# Tuning a nanobody against glycine cleavage system H protein

The target is glycine cleavage system H protein from Bacillota.

Target sequence: MAVEQPQQWRVPEDRRYDDRHQWYLLIGSTVTVGITDYTQDTAGDILYLSVPRVGARIQAGEPMGSVESGKWVGQIYAPFDGVVVDANPRVEEDPQLLNRDPYGAGWICKIRPNRSEDVHRLLSPREYQALLLSLAAGSAH

Starting nanobody (the binder), numbered sequentially along its chain: QLQLVESGGGLVQAGGSMRLSCAASRNSFFIFMGWHRQAPGKQRELVAKIGRYTIDYADSVKGRFTISRDNTKNTVYLQMNSLKVEDTAVYYCAALSGDDVKQYWGQGTQVTVSS

Folding the sequences together gives this model.
């Protein structure tokens, strides 16, 4: 069924992204992880969130958490090898914070990557915007 | 100049298999590579695409088609099994380049599935 989508999803300029629609903000040696405006919009109201355990070792490409809405269940994936150093207790108590403020209070966890340079190989804001435009224009041409 | 060159199309009987290849003319960072198709009288549609972490398929080809890529050769492949007459179309290679943030298209290759 064709569904009306927002004309654009917000893409802050201060962080990196991937093709799984997660965002990554590097501050010092620590990367904060969350879901993008695209994910929260397309998922609908988020009902449950499984965040990774502090101290857990993560491997690139492996699930490290999950997100559930009434119509969708998704995984949260590790972007690179590292260790979870923080998890947001607020999103566990109020999962819809991911819908209301995906880029701010809706952060999910913080990780310390084994190699901090790996963050810079993720998608820039402009690259992610191009990806989103390609999704919106997928039936054109 | 980045160019995408498809190969492997042709005529095949229903139930058969075919593999398409698409080679990029130079190394580039590709956000996605993939395949679209356009049947006579229809709009071009996504068939499959492959990113760094994700693979997407059109519902009509899931379980029958497999996309893969060889980054050392800058080549994307589409393995098409259990082909149906409705899979007949011109298949276009597509790539979204991260280097210049542009979508590139191949010239297309005809796939004809006969009953």

Every gain, loss or tie described here, like every structure, is computed rather than measured.

## The binder's CDR loops

Step 1. The starting design is the first baseline, and it has no reliably modelled position on the target, so its contacts are unknown. What does the swap G98D, in CDR3, do?

Result: The predicted effect is negative, and the swap is dropped. Aspartate adds charge and restricts a flexible backbone, but the variant has no reliable position either, so contacts cannot explain the loss.

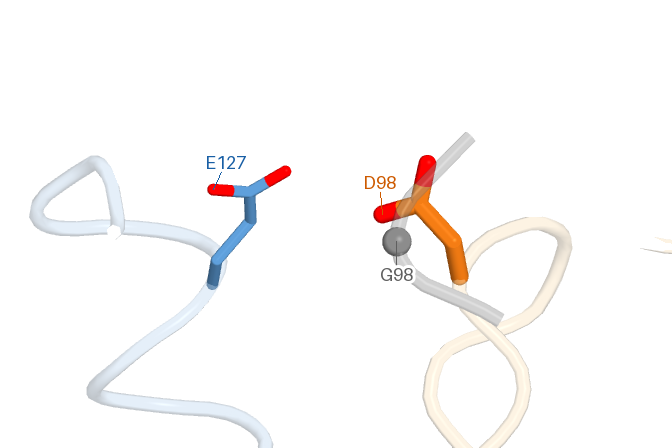
G98D is shown with target E127, with the old side chain in gray, the new one in orange and the target residue in blue. Dashes in these pictures mark polar contacts in a single prediction; the description keeps to bonds found in a majority of the models.

Step 2. Binder I31, in CDR1, likewise has no known partners. How does I31R, which trades a hydrophobic side chain for a long, positive one, compare?

Result: It scores below the baseline, so I31 stays. The binder's placement remains uncertain and offers no structural explanation.

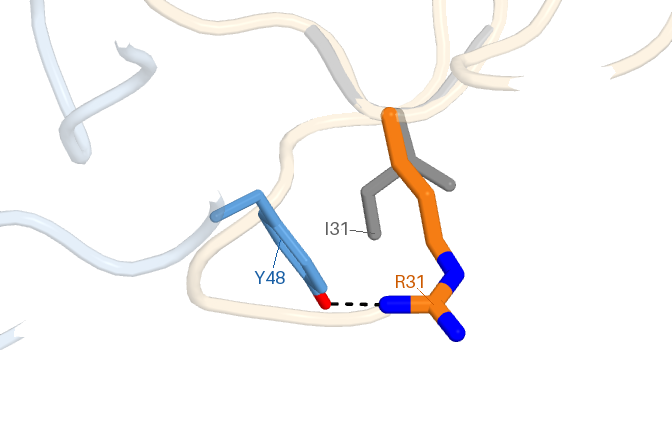
I31R is shown with target Y48, with the old binder laid onto the new pose.

Step 3. In CDR2, Y53W enlarges an aromatic ring and T54S removes a methyl group. Neither old residue has dependable contacts. What do the swaps do together?

Result: The pair outperforms the starting design in silico and becomes the baseline. The binder now has a well-defined position. Its W53 rests against target D18, D19, L122 and L123 and makes backbone hydrogen bonds to D19 and R20, while binder S54 hydrogen-bonds to target D19. The broad indole may anchor the loop, although the credit cannot be divided between the swaps.

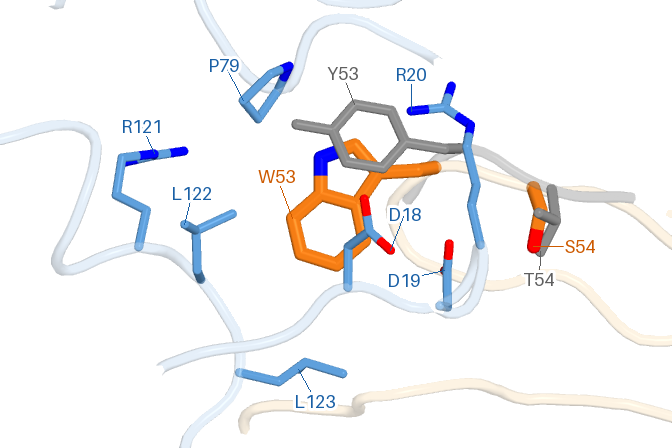
Y53W and T54S are shown with target D18, D19, R20, L122 and L123.

Step 4. Binder W53 lies on that patch around target D19 and L123, while L96, in CDR3, touches target A130 and L131. What happens with the conservative swaps W53F and L96I?

Result: Predicted affinity is far lower, and neither swap is kept. The complex can no longer be modelled with confidence. A smaller ring may cover too little surface, or isoleucine's branching may fit the target helix poorly.

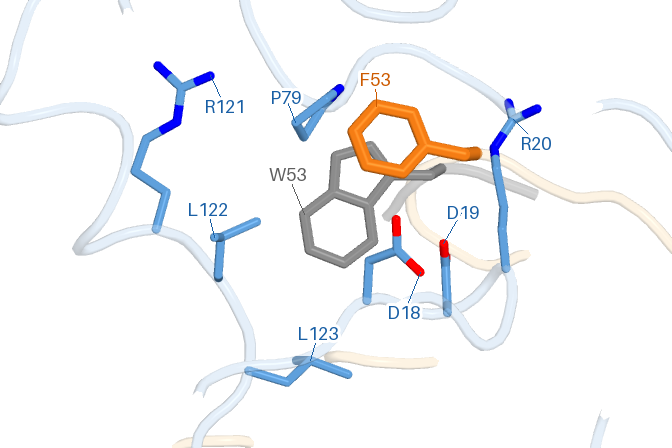
W53F is shown with target D18, D19, R20, L122 and L123.

## Around target R126 and E127

Step 5. Binder G51 only grazes target D19, and binder V101 sits against target R126 and E127. How does the design respond to adding charges with G51R and V101D?

Result: The predicted effect is strongly negative, and the baseline stands. With no dependable placement, the cause is open. Arginine may crowd CDR2, or aspartate may be repelled by target E127 despite the positive R126 beside it.

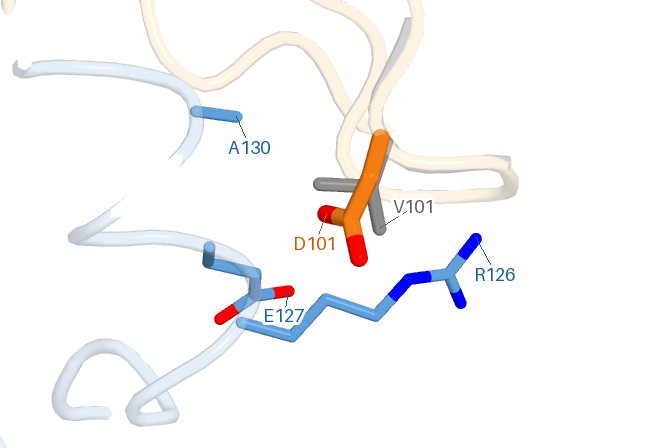
V101D is shown with target R126, E127 and A130, with the variant laid onto the earlier design's pose.

Step 6. Binder D100 makes only glancing contact with target R126. What comes of D100E, which carries the same charge one carbon farther out?

Result: The variant underperforms in silico, so D100 remains. Longer reach might suggest a salt bridge, but the binder's position becomes uncertain, and the contacts do not account for the decline.

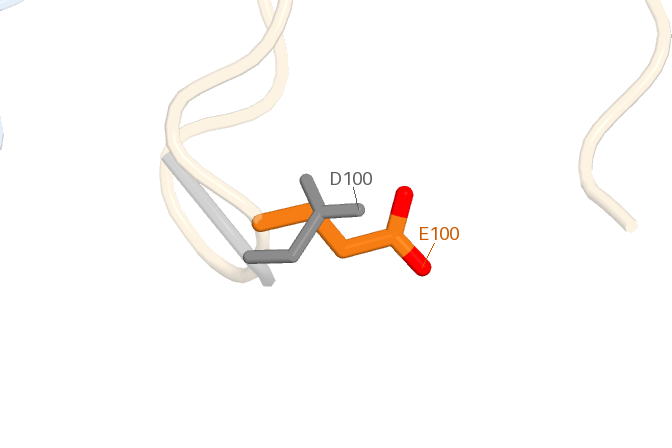
D100E is shown with no target residue close enough to be drawn.

Step 7. Binder V101 still lies against target R126 and E127. What does the longer hydrophobic side chain of V101L do there?

Result: It scores far above the baseline and is carried forward. L101 keeps both contacts and also reaches target A130. Charged residues have nonpolar stems, and leucine probably covers these and the neighbouring alanine more fully than valine can.

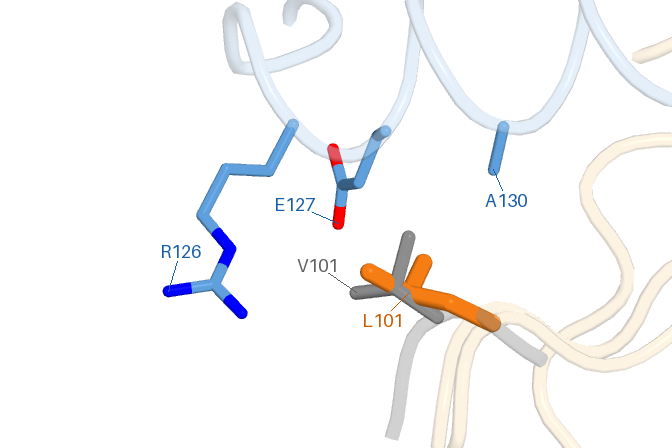
V101L is shown with target R126, E127 and A130.

## CDR2 and the target loops at D19 and L123

Step 8. In this baseline, binder W53 touches target D18, D19, R20, L122 and L123. Given so many charged neighbours, how does the polar swap W53Q fare?

Result: Predicted affinity is much lower, and W53 is retained. Q53 keeps the backbone hydrogen bonds and adds a bond to the backbone of target D19, but its packing shrinks to D18 and D19. Nearby, binder R52 gives up its bond to the backbone of target R121 and forms a salt bridge with E127. The new polar contacts apparently cannot replace the ring's coverage of the target leucines.

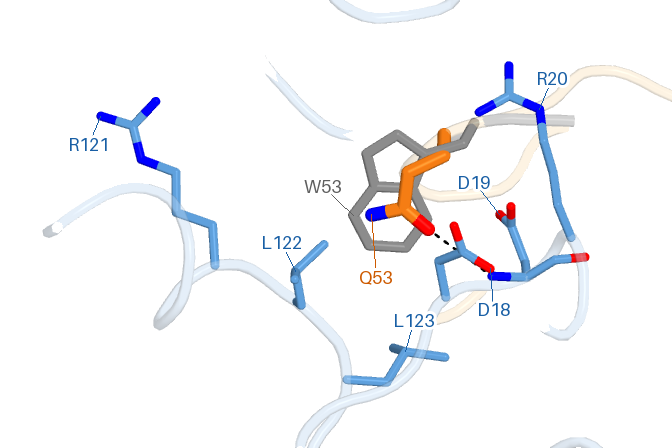
W53Q is shown with target D18, D19, R20, L122 and L123.

Step 9. Binder R52 makes a backbone hydrogen bond to target D19 and also bonds to the backbone of target R121, whose positive charge lies close to its own. What follows when R52I removes the binder's charge?

Result: The variant scores far below the baseline and is set aside. I52 keeps the D19 bond and touches target L123, but the R121 bond is gone, and binder W53 exchanges target L123 for P79. Arginine's hydrogen bond, and perhaps its positioning of W53, seems to outweigh any repulsion.

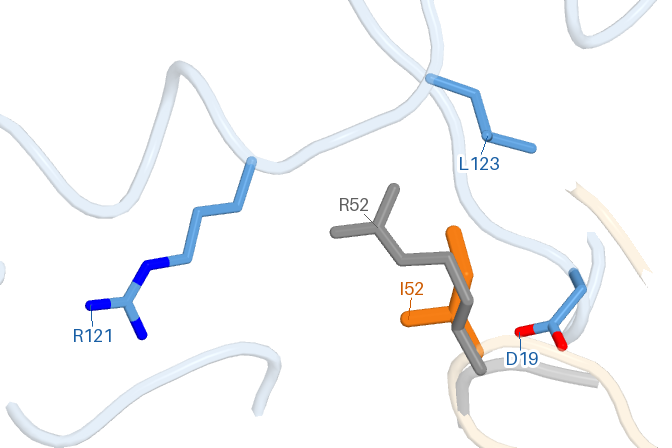
R52I is shown with target D19, R121 and L123.

Step 10. Binder I31 now rests on target L123 and E127, and W53 spans the patch around target D19 and L123. How do I31R and W53Q behave in combination?

Result: They underperform by a wide margin in silico, and both are discarded. No trustworthy arrangement of the complex emerges. Both swaps replace hydrophobic partners of target L123, a plausible cause, but W53Q alone is already very costly, so the share due to I31R is unclear.

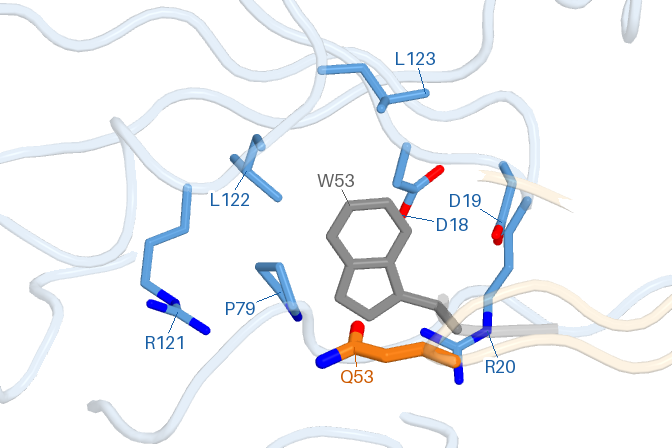
W53Q is shown with target D18, D19, L122 and L123, with the variant laid onto the earlier design's pose.

Step 11. Binder R52 bonds to target D19 and R121. What about R52Y, which offers a large, uncharged side chain with a hydroxyl group?

Result: The predicted effect is negative, leaving the baseline as it is. Y52 holds only the backbone bond to D19. Binder W53 loses its packing against target D19, L122 and L123 and meets A60 and G61 instead, again suggesting that arginine helps seat its neighbour.

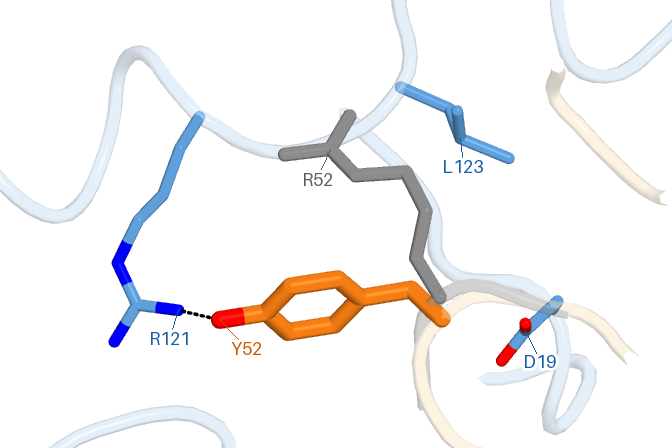
R52Y is shown with target D19, R121 and L123.

Step 12. Alongside R52's bonds to target D19 and R121, binder S54 holds D19 through both backbone and side chain. What if R52Y is joined by S54K, placing a positive charge near that aspartate?

Result: Predicted affinity is lower than the baseline's, and neither swap carries over. Y52 leans on target R121, while K54 keeps only the backbone bond to D19 and forms no salt bridge. Binder W53 again shifts toward target A60 and G61. The lost side-chain bonds and the displaced ring may both contribute.

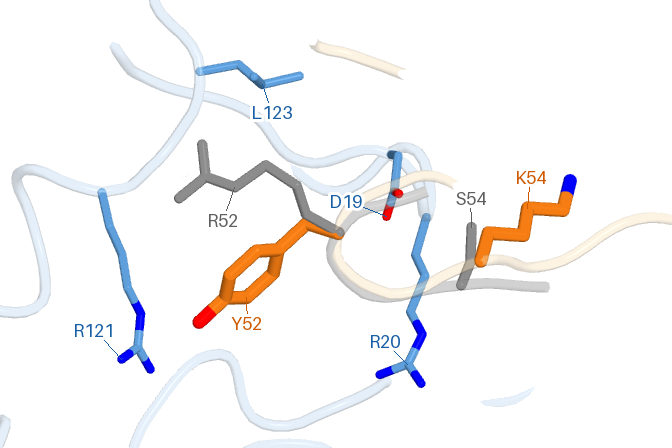
R52Y and S54K are shown with target D19, R20, R121 and L123.

Step 13. The target residues under binder W53 include the acidic D18 and D19 as well as R20, L122 and L123. How does a positive side chain, from W53R, do here?

Result: It scores well below the baseline, a large loss, so tryptophan stays. R53 preserves the backbone hydrogen bonds, touches target P79 and L122, and bonds to the backbone of P79. It forms no salt bridge with either aspartate and leaves L123, so it probably gains little for the packing it gives up.

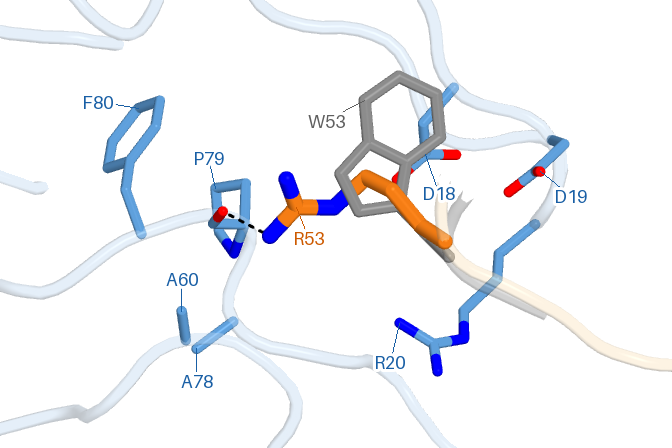
W53R is shown with target D18, D19, R20 and P79.

## The target's helical face and its neighbouring loops

Step 14. Binder F32, in CDR1, sits against target L131 and S134. What does the larger ring of F32W change?

Result: The predicted effect is positive, and F32W joins the baseline. W32 no longer packs against L131, but it both touches S134 and hydrogen-bonds to it. The indole NH, a donor that phenylalanine lacks, is the likely source of the gain.

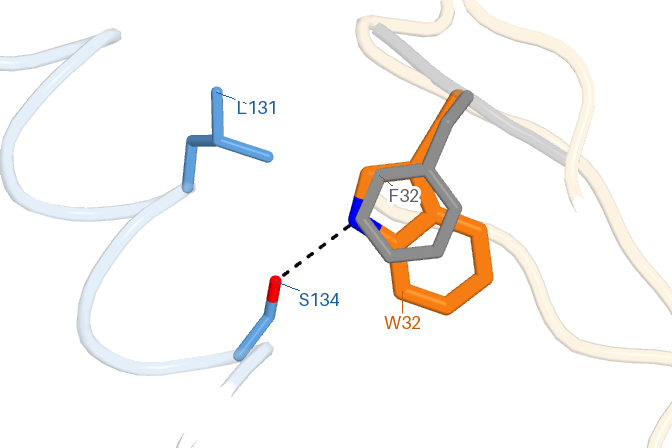
F32W is shown with target L131 and S134.

Step 15. Binder I31 is now nestled among target L123, E127 and L131. What is the effect of the acidic swap I31D?

Result: Predicted affinity is far lower, and I31 is kept. The binder loses its well-defined position. Burying a carboxylate between leucines and beside a glutamate would be expected to cost both desolvation and repulsion.

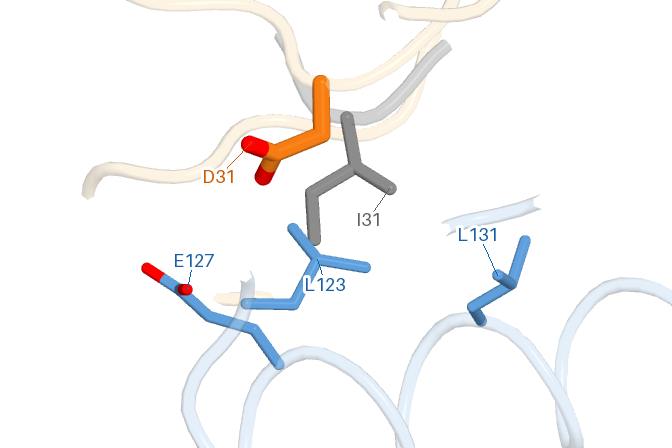
I31D is shown with target L123, E127 and L131, with the variant laid onto the earlier design's pose.

Step 16. Binder W53 covers target D18, D19, L122 and L123, with target R20 and R121 close by. How does the negative charge of W53E compare?

Result: The variant underperforms in silico and is not adopted. E53 keeps the backbone bonds and forms salt bridges with R20 and R121, but loses the leucines. Those bridges may explain why the penalty is milder than for glutamine or arginine, though those swaps start from an earlier baseline.

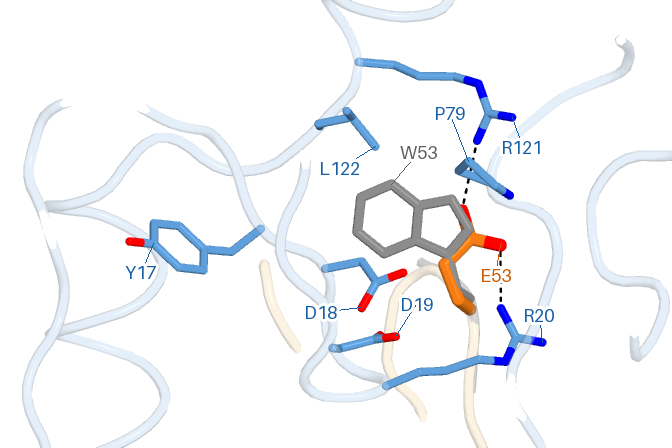
W53E is shown with target D18, D19, R20, R121 and L122.

Step 17. Binder L101 lies across target R126, E127 and A130. What happens when L101Y puts an aromatic ring there?

Result: The predicted effect is roughly neutral, and the baseline keeps leucine. Y101 touches the same target residues, which suggests that extra bulk adds little once the side chain reaches A130.

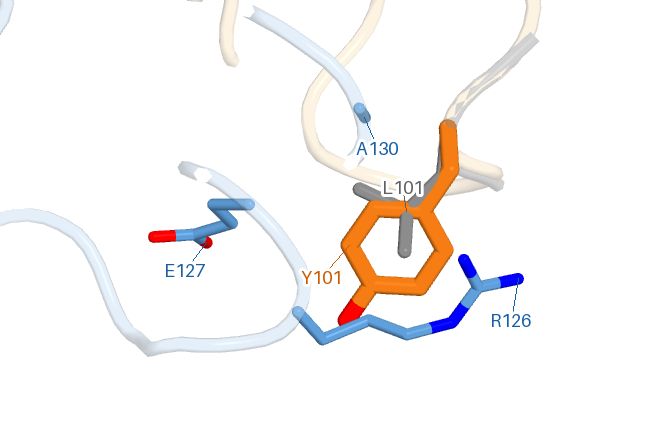
L101Y is shown with target R126, E127 and A130.

Step 18. Binder R52 bonds to target D19 and R121, and binder L96 contacts target A130 and L131. What comes of shrinking one with R52V while enlarging the other with L96F?

Result: The pair scores far below the baseline and is rejected. The binder cannot be placed reliably. Valine cannot supply arginine's side-chain hydrogen bond, and phenylalanine may crowd the target helix, but their effects cannot be separated.

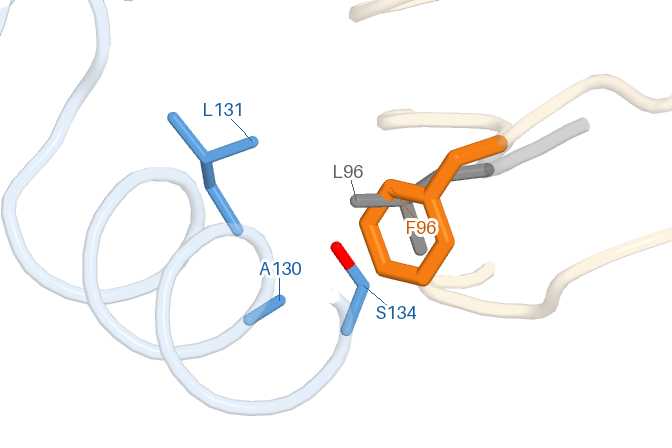
L96F is shown with target A130, L131 and S134.

## The whole interface

The best design is the baseline from step 14. It carries F32W, Y53W, T54S and V101L, has a confidently modelled interface, and far outperforms the starting design in silico.

Final sequence: QLQLVESGGGLVQAGGSMRLSCAASRNSFFIWMGWHRQAPGKQRELVAKIGRWSIDYADSVKGRFTISRDNTKNTVYLQMNSLKVEDTAVYYCAALSGDDLKQYWGQGTQVTVSS

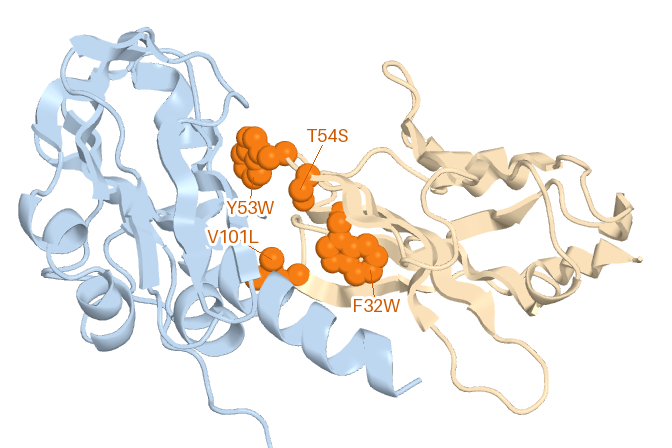
The final complex is shown with the target in pale blue, the binder in pale orange and the side chains that differ from the start as orange spheres.

At the target's loops, the predictions favor a CDR2 with R52, W53 and S54. Arginine bonds to the backbone of target R121, serine bonds to D19, and tryptophan stretches from D18 and D19 to L122 and L123.

Along the target's helix, they favor mostly hydrophobic binder residues: I31 against target L123, E127 and L131, and leucine or tyrosine at binder position 101 to reach target A130. At binder position 32 they prefer tryptophan, which can hydrogen-bond to target S134. Binder L96 covers target A130 and L131, though it is never changed alone. Framework residues R44 and W105 touch target H141, but their importance is untested.

The predictions disfavor charge at binder position 31, polar or charged replacements for W53, and hydrophobic or aromatic replacements for R52. Although this target surface is rich in charged residues, no swap that introduces a charge raises predicted affinity. Broad packing and well-placed hydrogen bonds appear to count for more.